User: How does this nanobody sit on its target, phosphoheptose isomerase from Pasteurellaceae?

Target: MMLEKIQNSFTESIQLQIAATELLPAKLEQAAKQMQGCLLRGNKIIVCGHGRSYGNAQLLVSHLLHQYEMARPTLYAVQLDLTGTVAGVAVQRNEFDLLYQKQLQAVYREGDIFVCFSPLGNEEAVLNAIHFAKGEGLDIIVFTSNLNEHTQGLLDEEDIEIAIPSMNEARVIEGHLFCVNLLCELVDHLLFS

Starting nanobody: QLQLVESGGGLVQPGGSLRLSCEASGSIISDYYAAWYRQAPGKQRELVAWITIGGKTNYADSVKGRFTISRDNAKNTVYLQMNSLRPEDTAIYYCAAVGPDENLGNMHWGKGTPVTVSS

Predicted complex (target, then binder):
């Protein structure tokens, strides 16, 4: 019973990765090249992750600031904040749906890339930030899943959706983390190897 | 402090060639990632070519096969060989560099050297 539940979880993860190798490589290559171009222009990567995805957004920014093994220049990345007074005031004013949009509005520049994590594609605060970013002409990279129904209508042909082929949020968040680690490795390879 | 001085720009006819030089001083250029950028009037600055500390090169699609970035460590100089020049290559060309302990968003920049391609 418990061992079977554990084994099934391993099997589910393995099957997800098999499906992902057919669906994601071209998207990840495209994303890495967009990020390379952005960083070499002197523009920045602006990262948003809501709820459980805040950790993956943190890791993406952290990996761009600090390489795993070799010294290389610090890369220009910032995370939109979900914590502290910025979130507290947004709740207090009934403006939580604008949380990331207002921060993005304050920090974006022409040529920046907006990267966001939306496992279910239904977080109003994230959707509002995506809508704002598209209205301002920013390129978007969005990490989604098979459950996503809301972000496709917001994206242009040049925007990149990295959809994890799973209906299970836990597996989706793990799949996003795999992509974060790989994407950072690809960007470092393109810039510095 | 690393300083970068570009030279070799000028007026050239379409189909012609130029070689730009970027002489570094104050530091050893082989310790840096180096690049050539260009900026045409009224346009954003764009990457042309990039060379890593290990010597790997990358190029913008618009110049692939026509331009070559290289480095001469003995002369502390980075070059851009520009062949088969077109009017759209007209721009101010900038040398840039960044060290592994620095910030890519804040590179060292030269003052630029103008290139004009016209008949």
């Amino acid at each position: 019973m418990m061992l079977e539940k554990i084994q099934n979880s391993f099997t589910e993860s393995i099957q997800l990765q098999i499906a992902a190798t057919e669906l994601l490589p071209a998207k990840l290559e495209q994303a890495a090249k967009q990020m390379q171009g952005c960083l070499l222009r002197g523009n920045k990567i602006i990262v948003c992750g809501h709820g459980r995805s805040y950790g993956n957004a943190q890791l993406l920014v952290s990996h761009l600031l600090h390489q795993y093994e070799m010294a290389r220049p610090t890369l220009y990345a910032v995370q939109l904040d979900l914590t502290g007074t910025v979130a507290g005031v947004a709740v207090q004013r009934n403006e939580f749906d604008l949380l990331y949009q207002k921060q993005l509005q304050a920090v974006y520049r022409e040529g920046d890339i907006f990267v966001c994590f939306s496992p279910l594609g239904n977080e109003e605060a994230v959707l509002n930030a995506i809508h704002f970013a598209k209205g301002e002409g920013l390129d978007i990279i969005v990490f989604t899943s098979n459950l996503n129904e809301h972000t496709q209508g917001l994206l242009d042909e040049e925007d990149i959706e990295i959809a994890i082929p799973s209906m299970n949020e836990a597996r989706v968040i793990e799949g996003h983390l795999f992509c974060v680690n790989l994407l950072c490795e690809l960007v470092d390879h393109l810039l510095f190897s | 402090q690393l300083q970068l001085v570009e030279s070799g720009g000028g007026l050239v006819q379409p189909g012609g060639s130029l070689r730009l030089s970027c002489e570094a001083s104050g530091s050893i250029i082989s310790d840096y990632y180096a690049a050539w950028y260009r900026q045409a009037p009224g346009k954003q600055r764009e990457l042309v070519a990039w060379i890593t500390i290990g010597g790997k090169t990358n190029y913008a699609d618009s110049v692939k096969g026509r331009f070559t970035i290289s480095r001469d460590n003995a002369k502390n100089t980075v070059y851009l060989q520009m062949n088969s020049l077109r009017p759209e290559d007209t721009a101010i060309y900038y040398c840039a560099a960044v060290g592994p302990d620095e910030n890519l968003g804040n590179m060292h920049w030269g003052k630029g050297t103008p290139v004009t391609v016209s008949s």

Expert: The structures and binding changes here are all computed, with no measurement to confirm them. Numbering runs sequentially along each chain, not by an antibody scheme.

The binder's Tyr33, Leu47, Trp50, Thr52 and Val98 cover a hydrophobic patch formed by target Leu40, Pro73 and Phe192. In CDR3, Glu102 and Leu104 make backbone-to-backbone hydrogen bonds with target Thr74. Each variant builds on the running best.

User: Is binding better after N58L+D101F, or not?

Expert: Better, by prediction, so both edits carry forward. In CDR3, Asp101 has no steady contact, whereas Phe101 rests against target Ala71. In CDR2, Asn58 grazes target Gln36 and Leu190, and Leu58 grazes Gln36 and Leu40. Added nonpolar surface may help, but neither edit can be credited alone.

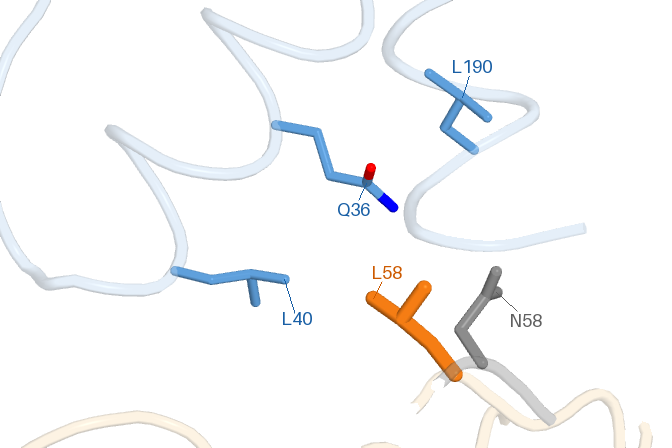
N58L near target Gln36, Leu40 and Leu190, with the old side chain gray, the new one orange and target residues blue. Only one of the repeated predictions is pictured each time, with dashes for its possible hydrogen bonds; a bond that most other predictions lack is treated as absent in the text.

User: What's G105Y likely to do to binding?

Expert: Likely enhance it, and it is kept. Gly105 in CDR3 has no lasting contact, while tyrosine lies against target Leu75 and Tyr76, plausibly covering unused surface. Binder Asn103 also gains a hydrogen bond to target Thr74.

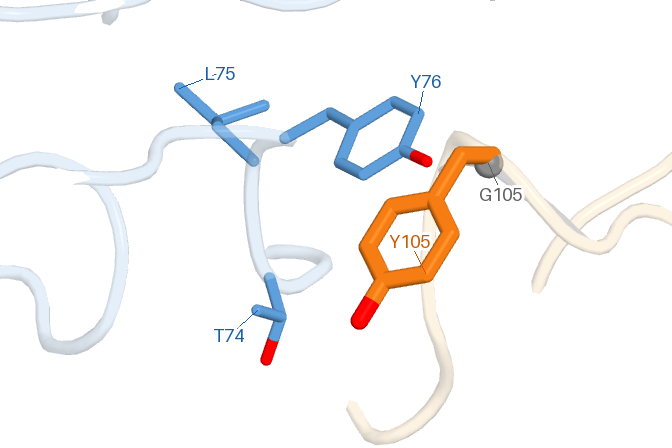
G105Y beside target Thr74, Leu75 and Tyr76.

User: True or false: with T52S+E102W, the binder no longer binds as well as the running best.

Expert: True, it is predicted to bind far less well. Serine lacks a methyl group that may help binder Thr52 meet target Phe192, and tryptophan could crowd the backbone bond to target Thr74. No reliable pose emerges to check either idea.

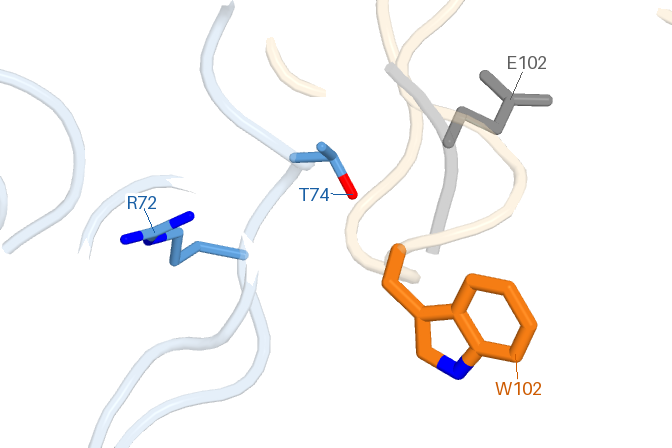
E102W overlaid on the earlier pose, near target Arg72 and Thr74.

User: Does L104W compromise binding relative to the running best?

Expert: Yes, severely in the prediction. Binder Leu104 nestles against target Leu39 and Leu75. Tryptophan keeps these contacts, reaches target Leu40, Pro73 and Phe192, and hydrogen-bonds to the Leu39 backbone, but binder Tyr105 loses target Leu75. Crowding is possible, though the contacts don't explain so large a drop.

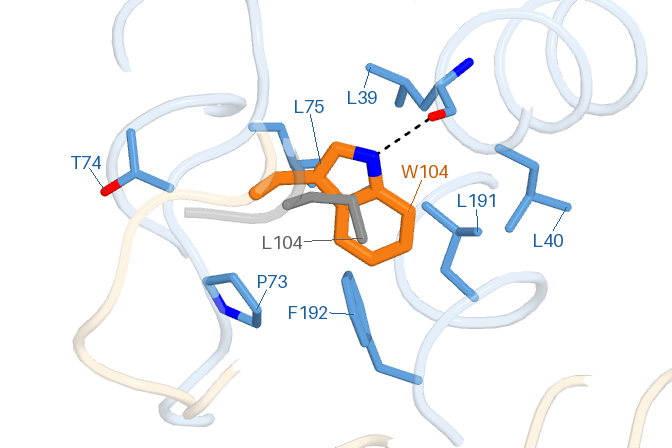
L104W among target Leu39, Leu40, Pro73, Leu75 and Phe192.

User: Is binding better after V98M+L104Q, or not?

Expert: No, it is computed to be much worse. The binder shifts: its residue 98 leaves target Pro73 for Leu120, and Gln104 bonds to the backbone of target Met167 and Glu169. Binder Tyr33 and Trp50 lose contacts too. A longer chain at 98 and a polar one at 104 may fit the original patch poorly.

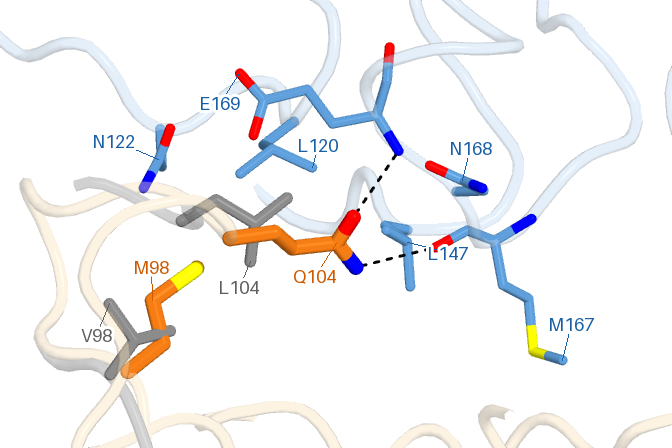
V98M+L104Q near target Leu120, Met167 and Glu169, with the old binder overlaid on the new pose.

User: What's Y105L likely to do to binding?

Expert: Likely diminish it. Leucine still meets target Tyr76 but trades Leu75 for Gly42, and binder Asn103 loses its hydrogen bond to target Thr74. A branched side chain may suit this loop less well.

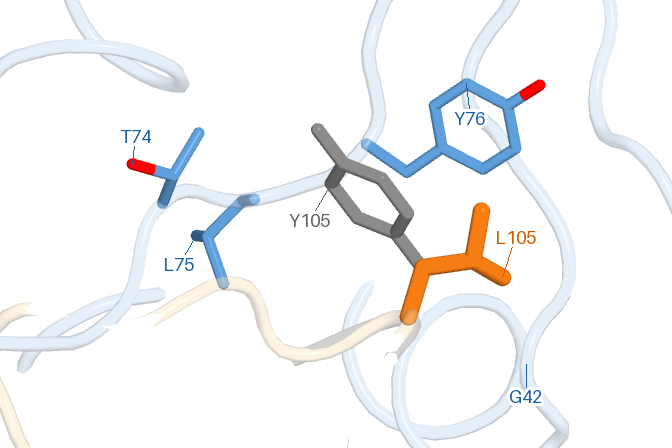
Y105L beside target Gly42, Leu75 and Tyr76.

User: True or false: W50L+L58I binds less well than the running best.

Expert: True, with a large predicted loss. Trp50 in CDR2 presses against target Leu40 and Phe192 and hydrogen-bonds to the Leu191 backbone. Leucine's side chain cannot make that bond and only brushes the patch. Binder Ile58 gains contact with target Leu191, apparently too little to compensate.

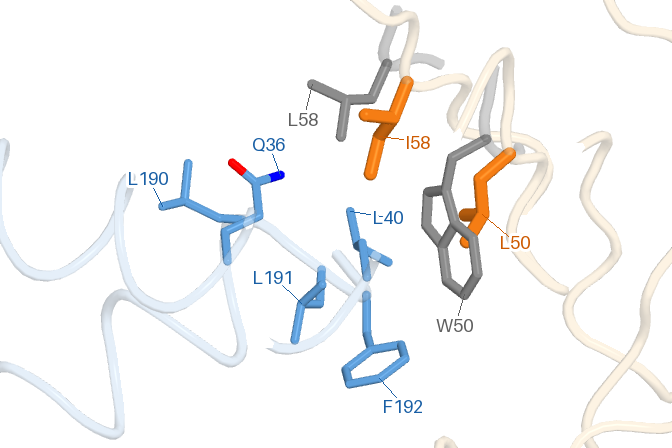
W50L+L58I near target Leu40, Leu191 and Phe192.

User: Does W50K+L58Y compromise binding?

Expert: Yes, heavily as modelled, and no dependable pose remains. Lysine puts a charge where the binder's indole ring meets target Leu40 and Phe192, which is probably costly. The effect of tyrosine at the lightly engaged position 58 can't be separated out.

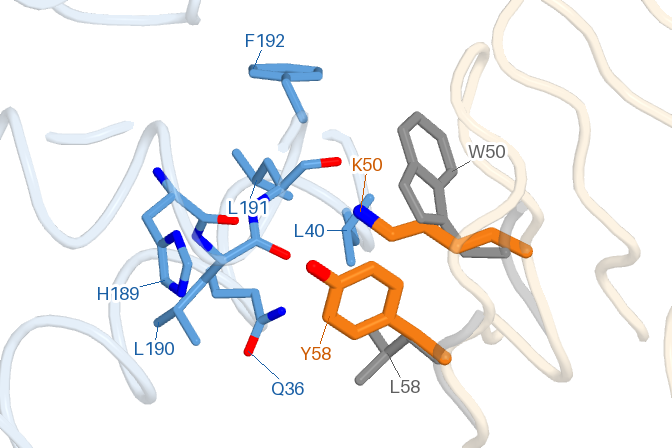
W50K+L58Y overlaid on the earlier pose, near target Gln36, Leu40 and Phe192.

User: Is binding better after W50D+T52W, or not?

Expert: No, it is predicted to be far worse, with placement uncertain. Both original residues touch target Phe192. Aspartate likely suits that greasy surface badly, and a tryptophan two positions along brings no rescue.

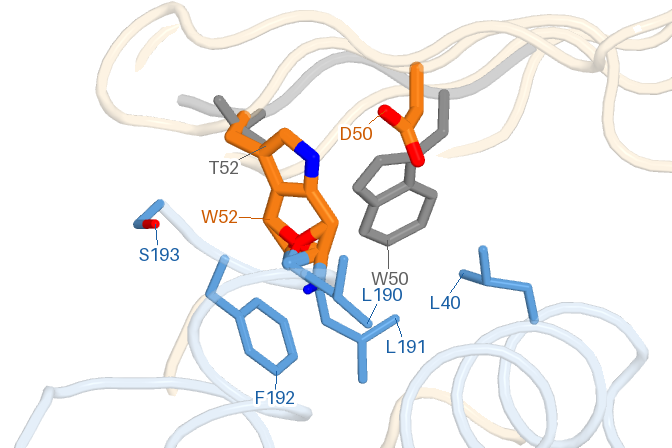
W50D+T52W near target Leu40, Leu191 and Phe192.

User: What's G99L+P100V likely to do to binding?

Expert: Likely diminish it greatly. Binder Gly99 skims target Pro73, and binder Pro100 sits on target Ala71, while the variant cannot be placed reliably. Glycine permits unusual backbone angles and proline restricts them, so the pair may set the shape of CDR3.

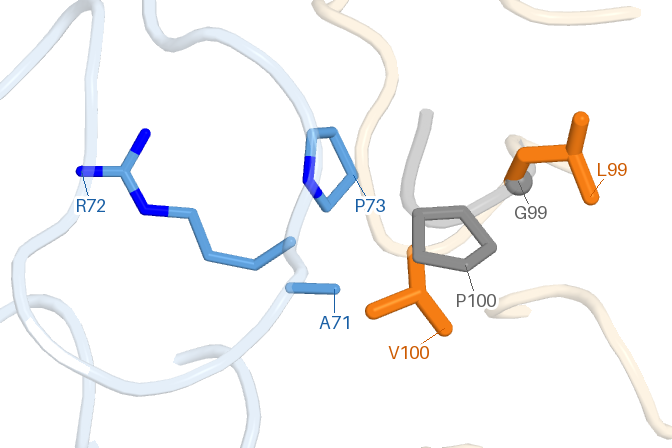
G99L+P100V overlaid on the earlier pose, near target Ala71, Arg72 and Pro73.

User: True or false: V98L+G99N falls short of the running best.

Expert: True, expected binding is much weaker. The original residues both lie by target Pro73, and larger ones may lack room there, although the new contacts are unresolved.

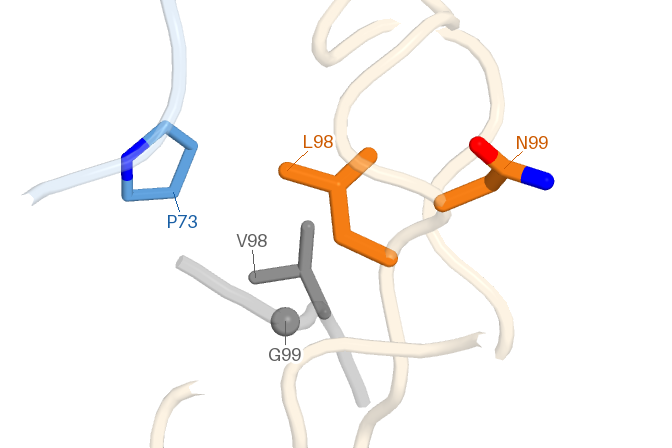
V98L+G99N beside target Pro73.

User: Does V98M alone compromise binding?

Expert: Yes, the predicted loss is large, with no trustworthy pose. This edit is damaging even without L104Q, suggesting that the contact with target Pro73 needs something as compact as valine.

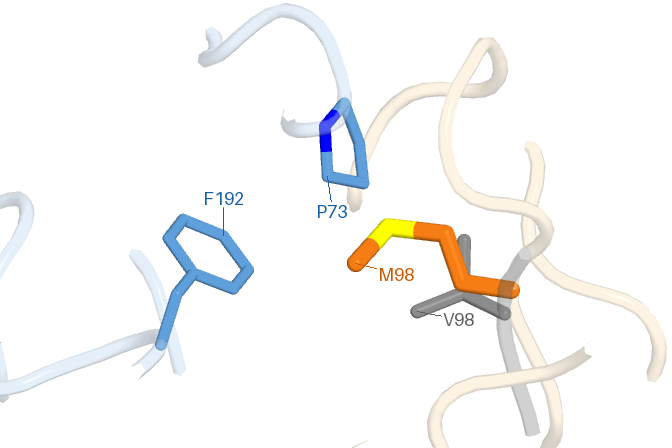
V98M near target Pro73 and Phe192.

User: Is binding better after P100D+F101L, or not?

Expert: No, it is modelled as far worse. Binder Pro100 and Phe101 both lean on target Ala71, and their replacements yield no convincing pose. Swapping a rigid ring for a charged side chain may unsettle the loop.

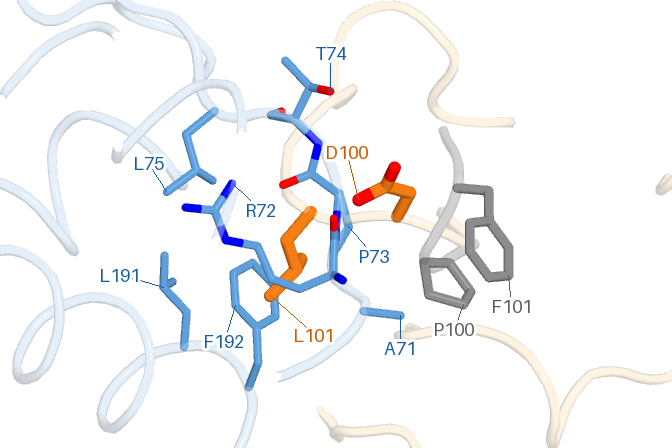
P100D+F101L overlaid on the earlier pose, near target Ala71, Arg72 and Pro73.

User: What's L58Q+F101L likely to do to binding?

Expert: Likely very little, so the running best stands. Binder Gln58 replaces faint contacts with hydrogen bonds to target Gln36 and the Leu190 backbone, while binder Leu101 only grazes target Ala71. The effects may cancel, or both be small. This points to P100D as the likelier problem in the previous variant.

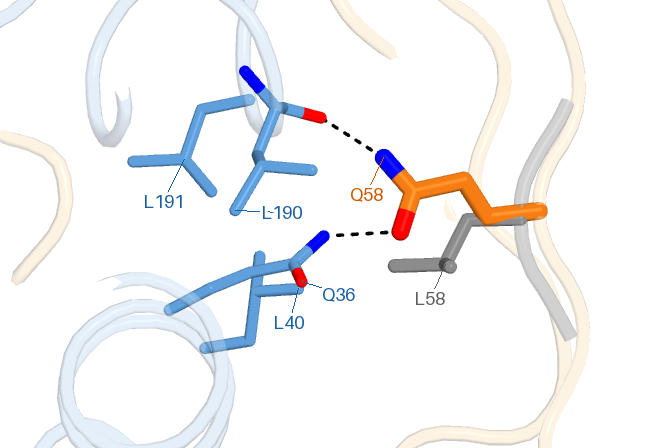
L58Q near target Gln36, Leu40 and Leu190.

User: True or false: with W50L alone, the binder no longer binds as well.

Expert: True, predicted binding falls sharply and the pose becomes uncertain. Hydrophobicity alone seems insufficient here. Tryptophan's broad ring against target Leu40 and Phe192, its hydrogen bond to the Leu191 backbone, or both, probably matter.

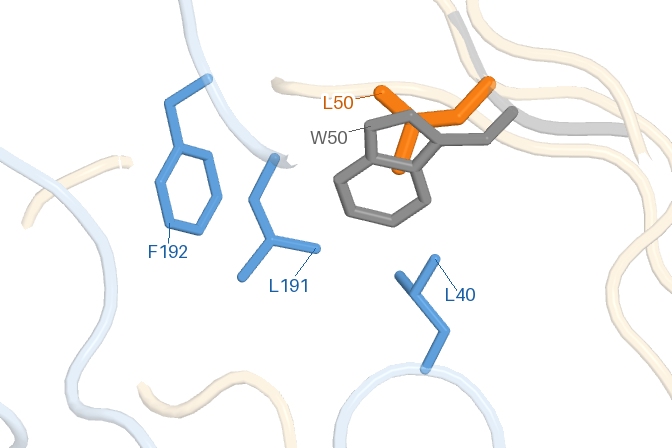
W50L beside target Leu40, Leu191 and Phe192.

User: Does N103A+Y105Q compromise binding relative to the running best?

Expert: No, it's a predicted improvement, and both edits are kept. Binder Ala103 gives up asparagine's hydrogen bond to target Thr74 and only brushes Pro73 and Thr74. Binder Gln105 retains target Tyr76 but not Leu75. These reduced contacts don't explain the gain, and neither edit is tested alone.

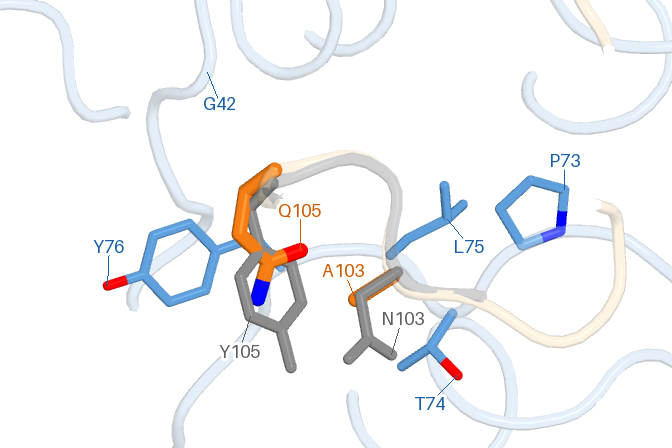
N103A+Y105Q near target Pro73, Thr74, Leu75 and Tyr76.

User: Is binding better after L58G+L104Y, or not?

Expert: No, it is computed to be much worse, with no clear pose. Glycine removes a lightly engaged side chain, while tyrosine, like tryptophan, may be too bulky for the spot by target Leu39 and Leu75.

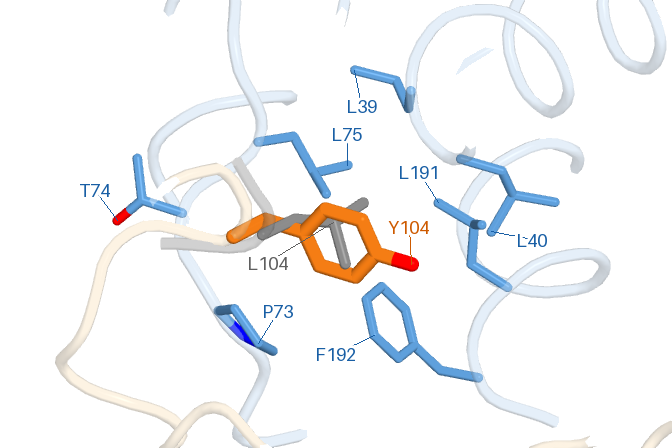
L104Y among target Leu39, Thr74, Leu75 and Leu191.

User: Which design comes out best overall?

Expert: The one carrying N58L+D101F+N103A+G105Q. It is predicted to bind far better than the start, with moderate confidence in its interface.

Its sequence is: QLQLVESGGGLVQPGGSLRLSCEASGSIISDYYAAWYRQAPGKQRELVAWITIGGKTLYADSVKGRFTISRDNAKNTVYLQMNSLRPEDTAIYYCAAVGPFEALQNMHWGKGTPVTVSS

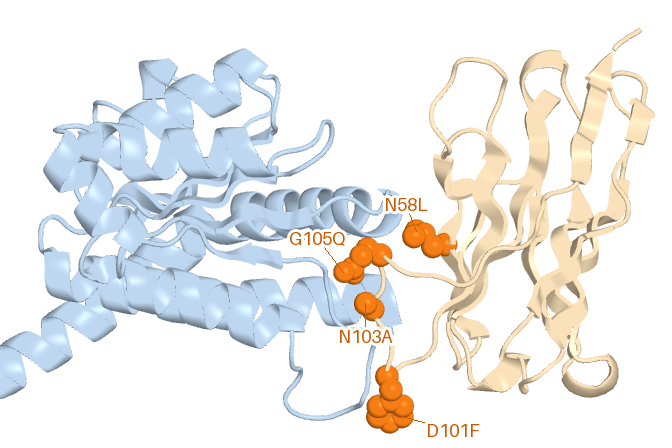
The final complex, with the target pale blue, the binder pale orange and side chains differing from the start as orange spheres.

User: What does this target want from a binder?

Expert: The predictions favor a close hydrophobic fit secured by hydrogen bonds to the target's backbone. On the binder, that means tryptophan at 50 against target Leu40 and Phe192, compact valine at 98 against target Pro73, and leucine at 104 against target Leu39 and Leu75. They also favor keeping binder Thr52, Gly99, Pro100 and the backbone bonds from 102 and 104 to target Thr74, though that evidence comes from paired edits.

Binder positions 58, 101, 103 and 105 allow more variety, with leucine, phenylalanine, alanine and glutamine the best combination tried. The predictions disfavor smaller or charged residues at 50, longer ones at 98, aromatic or probably polar ones at 104, and leucine in place of tyrosine at 105. Extra contacts alone do not ensure better predicted binding.